# Reading an antibody interface with an MmcQ/YjbR protein

The starting design was an antibody Fv positioned against two loops and the nearby strands of an MmcQ/YjbR family DNA-binding protein from Euryhalocaulis. All structures and effects on binding described here came from a prediction model, not from experiments.

Target: MTLDEFNAACGALQATDLTHPFGPETFIWKVGGKMFAGGSQPAGQGFAKVSFKVPDDTFEILTQEDGVIPAPYMARAKWIQVATADGMANDAIADYLAFSHKTYAAKLTRAKRAELGLD

Starting design: VH: QVQLVQSGGGVVQPGRSLKLSCLASGYDFSDDWFNWVKQRPGRGLEWIGRIKYGSGETHYNQDFKDRFTISRDKSKNTLYLQMNSLRPEDTAVYYCARLTLFGGLDWGQGTLVTVSS VL: DIQMTQSPSTLSASVGDRVTITCKASENVYDMLSWYQQKPGKAPKLLIYGDDILHTGVPSRFSGSGSGTDFTLTISSLQPDDFATYYCGQTESPPLTFGQGTKVEVK

Numbering runs sequentially along each chain. Binder residues carry VH or VL, and unprefixed residues are the target's.

VH W33 and VH L99 lay against F22, while VH R50 hydrogen-bonded to the P21 backbone. VH R98, VH T100 and VL Y49 met Y73, and VH F102 rested on M35, M74 and W79. VL D31 and VL E92 formed salt bridges with K30, as VL D51 did with K34. Each step mutated the working design, the best so far, and was judged against it.

## CDR-H3 and the flanking VL surface

Step 1, VH L101->Q with VL Y49->W, ranked lower. The leucine had grazed a mostly hydrophobic patch, whereas glutamine settled against F22 and T26. Tryptophan leaned on M35, Y73 and M74 but lacked the tyrosine's hydrogen bond to the Y73 backbone. More packing did not mean better predicted binding.

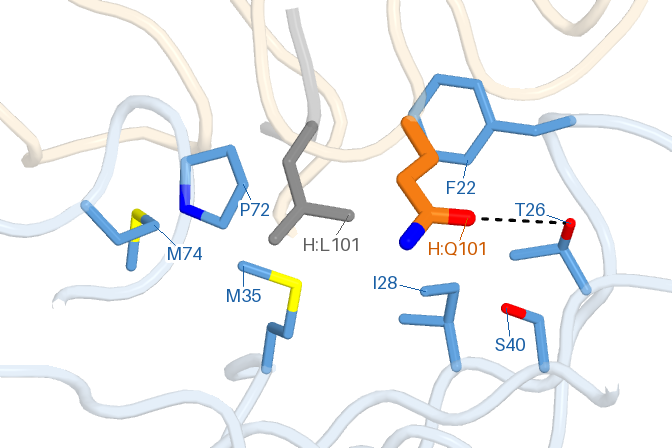
VH L101->Q near F22, T26 and M35, with the old side chain gray, the new one orange and target residues blue. Dashes in these pictures mark polar contacts in a single prediction; only those that persist from model to model count as bonds in the text.

Step 2 combined VH D28->T, VH K52->Y and VL Y30->D, and the calculation disfavored it. Both VH positions had been peripheral. The new VL aspartate paired with K30 but gave up the ring's contact with T19, and VL D31 lost its own bridge to K30. The neighboring acids may have competed for one lysine.

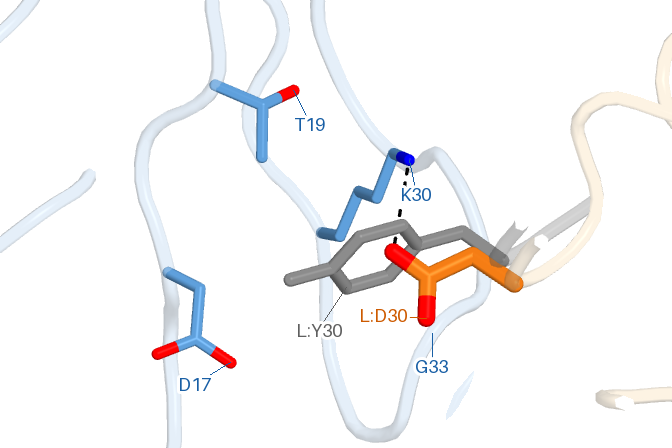
VL Y30->D beside T19, K30 and G33.

In step 3, VH F102->M and VL Y49->L left the ranking about level. Methionine, also hydrophobic, retained M35 and M74 but not W79, and leucine only brushed M74. New packing of VH D106 on Y73 may have offset the losses. The starting design stayed in place.

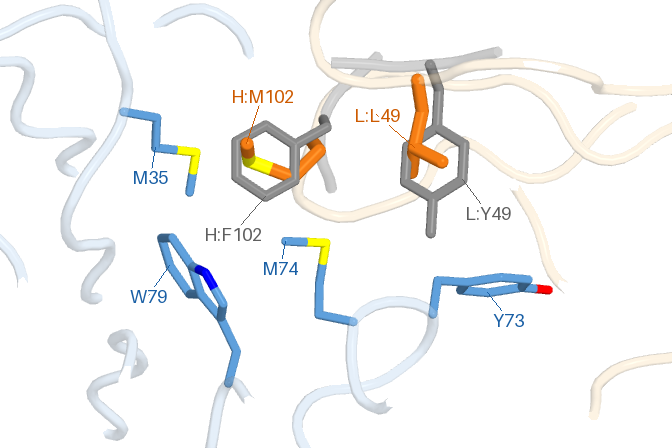
VH F102->M and VL Y49->L near M35, Y73, M74 and W79.

## Around the target's F22, K30 and M35

VH W33->N, VH L101->T and VL L54->F ranked far lower in step 4, with no reliable placement of the antibody. The tryptophan had both covered F22 and hydrogen-bonded to its backbone, while the leucines had made glancing contacts. Losing the large ring was the likeliest cause, though it was not tested alone.

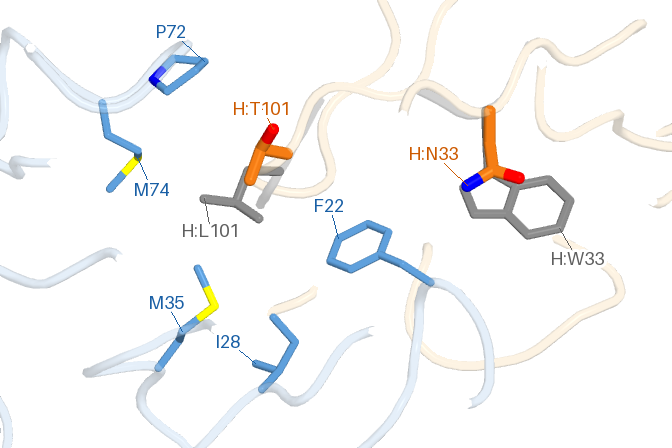
VH L101->T and VH W33->N near F22, I28 and M35, overlaid on the earlier pose.

The calculation strongly disfavored step 5, VH E57->V with VL D31->Y, and could not settle on a binding mode. VH E57 had only skimmed P24. VL D31, however, had paired with K30 and hydrogen-bonded to the G33 and M35 backbone, a snug polar site that probably could not accommodate a bulky, neutral ring.

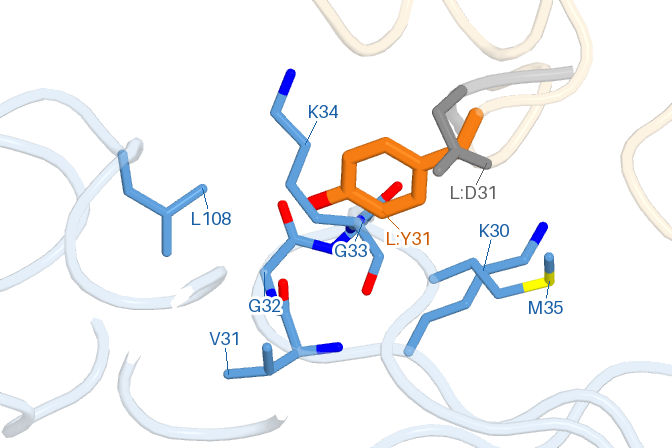
VL D31->Y near K30, G33, K34 and M35, overlaid on the earlier pose.

Step 6 brought VH G54->S, VH T100->I and VH L101->D, and ranked higher. Serine made no lasting contact, isoleucine stayed on Y73, and aspartate only grazed F22 and P72. VL E92 gained a hydrogen bond to T19. Isoleucine's greasier surface may have suited the Y73 ring, but credit could not be divided. All three mutations entered the working design.

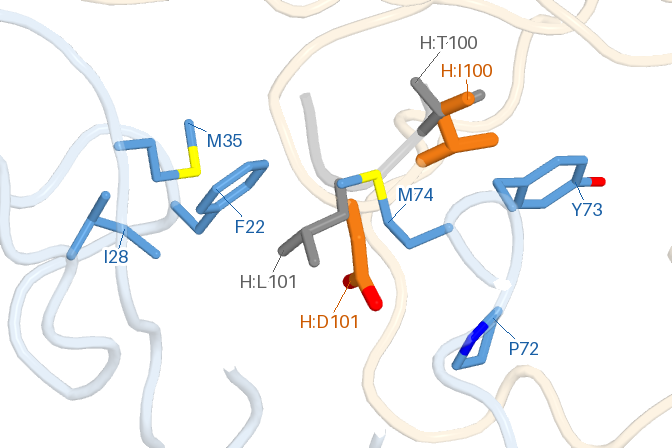
VH L101->D and VH T100->I near F22, P72 and Y73.

With VH R50->F, VH D101->E and VH F102->P, step 7 ranked much lower and yielded no trustworthy pose. Phenylalanine could not supply the arginine's hydrogen bond to P21. Proline removed the ring that had covered M35, M74 and W79, and may also have distorted CDR-H3.

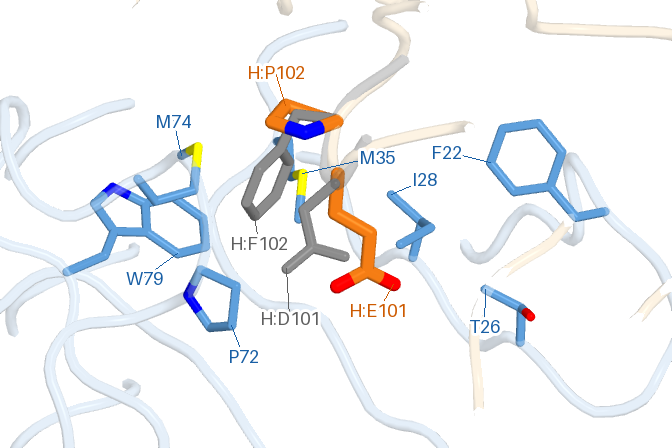
VH D101->E and VH F102->P near F22, M35, M74 and W79.

Step 8, VH D31->T, VL Y30->P and VL G50->T, was heavily disfavored, and its pose was uncertain. Of the replaced residues, only VL Y30 had steadily touched the target, spanning D17, T19, K30 and G33. Proline could hardly cover that surface, although replacing the glycine might also have crowded the interface.

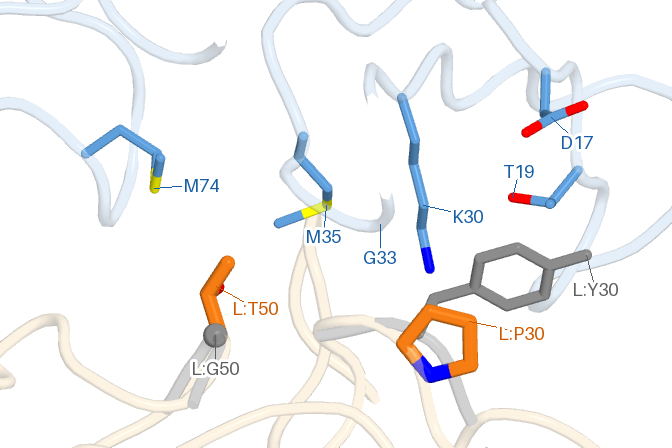
VL Y30->P and VL G50->T near T19, K30, G33 and M35.

The conservative mutations of step 9, VH F102->Y, VL Y49->F and VL E92->Q, ranked lower. The new tyrosine preserved the packing and added a hydrogen bond to S51. But phenylalanine lost the bond to the Y73 backbone, and glutamine lost both the K30 salt bridge and the T19 hydrogen bond. Since step 3 had tolerated losing the VL tyrosine, the missing charge was a plausible culprit.

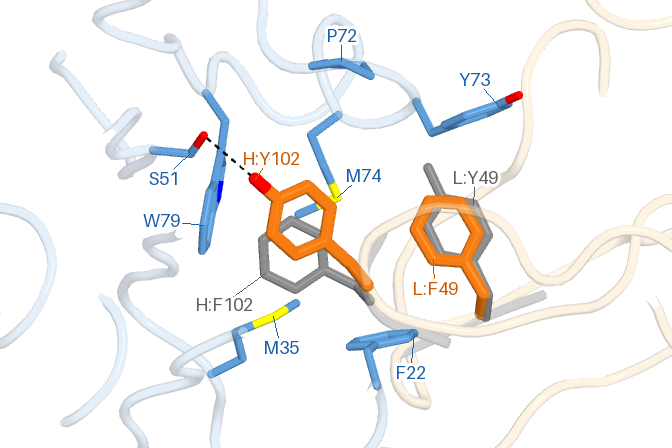
VH F102->Y and VL Y49->F near M35, S51, Y73 and W79.

## CDR-H1, CDR-L1 and CDR-H3

Step 10 paired VH D31->R with VL M32->L and ranked far lower. Arginine merely brushed S40, from a position previously without steady contact. Leucine kept the methionine's contacts with P21 and F22 and added M35, while VL E92 lost its bond to T19.

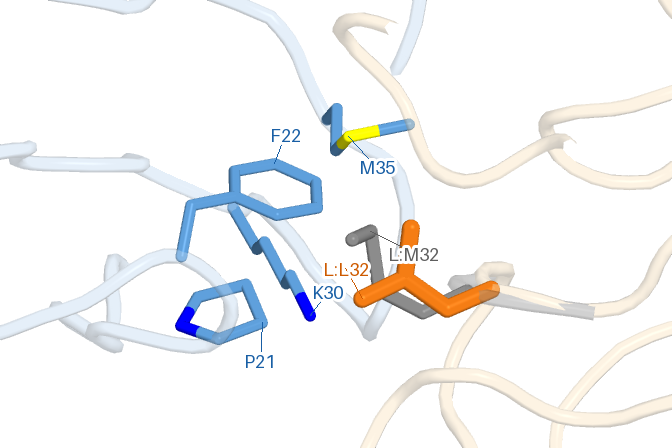
VL M32->L among P21, F22, K30 and M35.

Step 11, VH D31->L with VL M32->L, was also disfavored, though less severely. The VH leucine found no stable partner, and the VL leucine lay on P21 and M35 rather than P21 and F22. These two steps differed only at VH 31, so arginine fared worse there than leucine, for reasons the contacts left unclear.

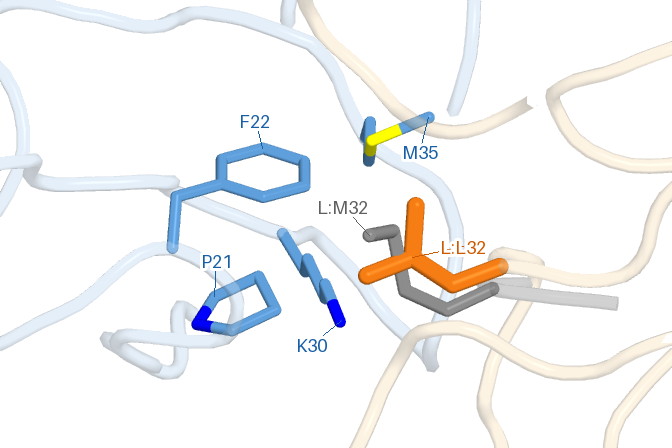
VL M32->L near P21, F22 and M35.

The calculation favored VH R98->M with VH D101->G in step 12, and both were carried forward. Methionine stayed against Y73 without the arginine's hydrogen bond. Glycine, like the aspartate, made only light contact. VL H55 gained a backbone hydrogen bond with R76, while a bridge from VL D52 to K34 disappeared. Shedding two charges beside hydrophobic target residues may have lowered the cost of displacing water.

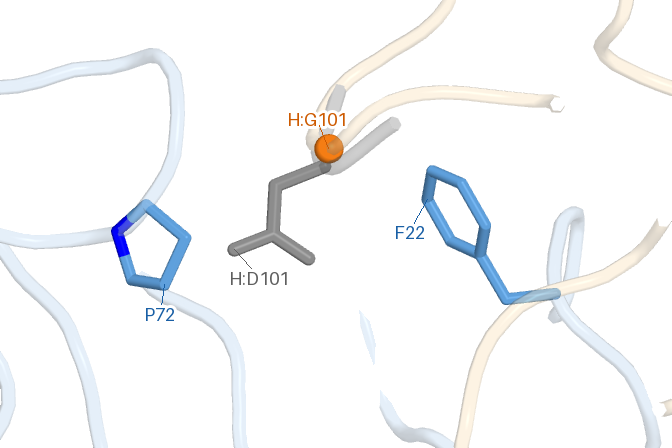
VH D101->G near F22 and P72.

In step 13, VL M32->L with VL I53->V ranked higher and became the working design. Leucine again traded F22 for M35 while keeping P21, and by now neither residue at VL 53 held a steady contact. The VH 31 mutations may therefore have caused the losses in steps 10 and 11, although the background had also changed.

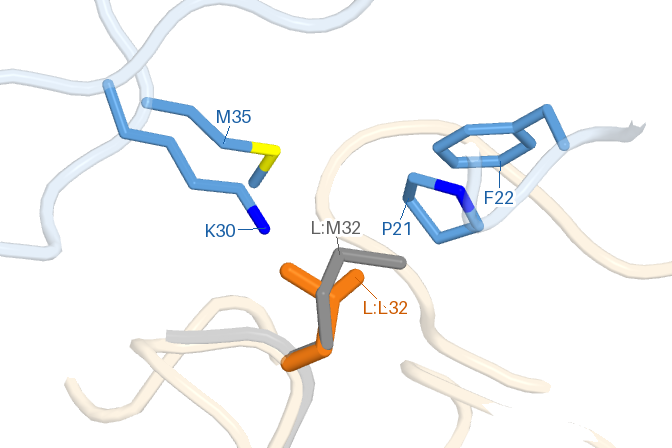
VL M32->L beside P21, F22 and M35.

## CDR-H2 and its neighboring loops

Step 14, VH D31->R with VH K52->Y, fell far down the ranking. VH K52 had by then formed a salt bridge with E25, which tyrosine could not maintain. Arginine took over E25 and reached Q41 and P42, but VH R50 lost P21, VH W33 lost G23 and VH F102 lost A77. The new contacts apparently came at the expense of the established fit.

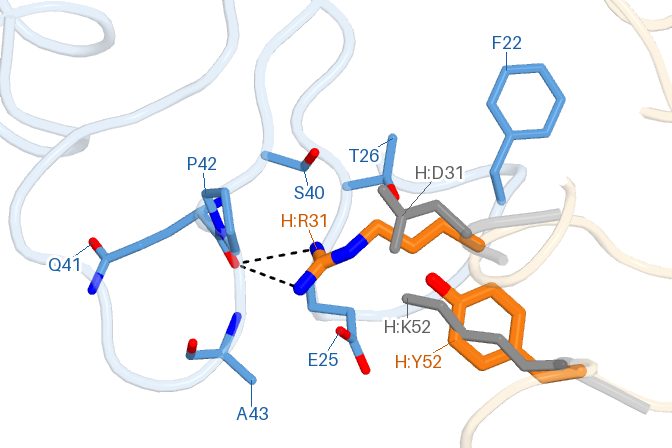
VH D31->R and VH K52->Y near F22, E25, Q41 and P42.

VH K52->Y with VH G101->D was strongly disfavored in step 15, leaving no dependable pose. The pair removed the E25 partner and put a charge back near F22, P72, Y73 and M74. Either could have mattered.

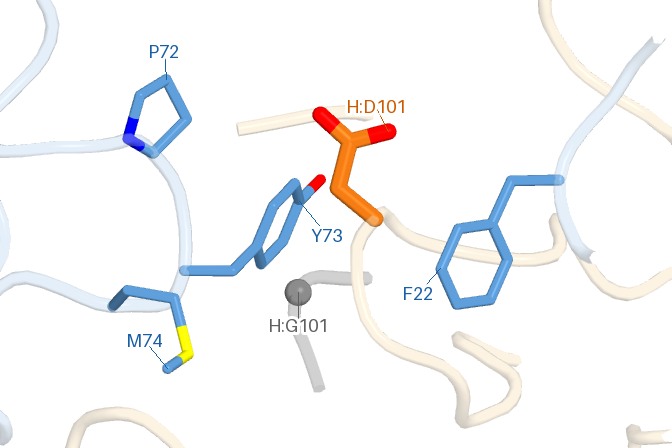
VH G101->D near F22, P72, Y73 and M74.

Step 16, VH T58->I, VH M98->R and VH G101->D, ranked much lower. VH 58 stayed clear of the target, and aspartate only grazed P72 and Y73. Arginine regained its hydrogen bond to Y73, but VH V2 and VH Y27 lost their contacts with that tyrosine. Undoing step 12 thus appeared costly, though the added isoleucine clouded the comparison.

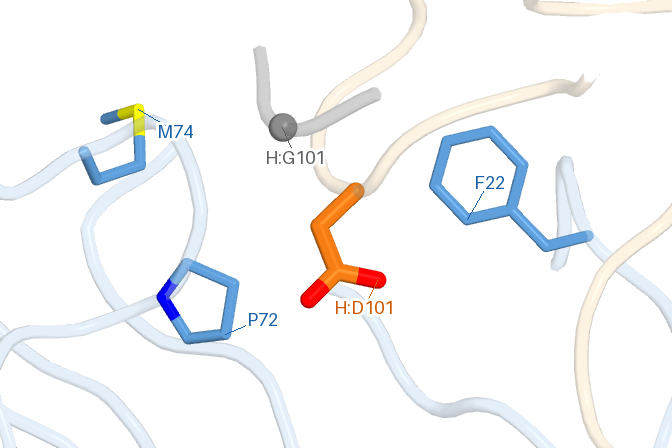
VH G101->D near F22, P72 and M74.

## The whole interface

The best design came from step 13 and ranked far above the start, with a confidently predicted interface. It carried VH G54->S, VH R98->M, VH T100->I, VH L101->G, VL M32->L and VL I53->V.

Final design: VH: QVQLVQSGGGVVQPGRSLKLSCLASGYDFSDDWFNWVKQRPGRGLEWIGRIKYSSGETHYNQDFKDRFTISRDKSKNTLYLQMNSLRPEDTAVYYCAMLIGFGGLDWGQGTLVTVSS VL: DIQMTQSPSTLSASVGDRVTITCKASENVYDLLSWYQQKPGKAPKLLIYGDDVLHTGVPSRFSGSGSGTDFTLTISSLQPDDFATYYCGQTESPPLTFGQGTKVEVK

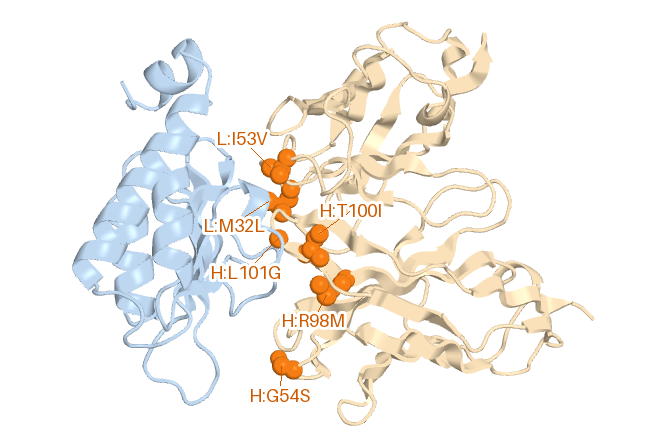
The final complex, with the target pale blue, the binder pale orange and side chains differing from the start as orange spheres.

The predictions favored hydrophobic cover for the target's loops: VH W33 and VH L99 on F22, VH M98 and VH I100 on Y73, VH F102 on M35, M74 and W79, and VL L32 on P21 and M35. Glycine suited VH 101 in this setting.

Around that core, they favored retaining the ring of VL Y30, a small polar residue at VL 31, the acids VL E92 and VL D51 opposite K30 and K34, and the bases VH K52 and VH R50 facing E25 and the P21 backbone. Variants were disfavored when they replaced VH W33, put proline at VL 30 or VH 102, introduced tyrosine at VL 31 or VH 52, or removed the acid at VH 31. Because mutations always came in groups, these preferences remained inferences about individual positions.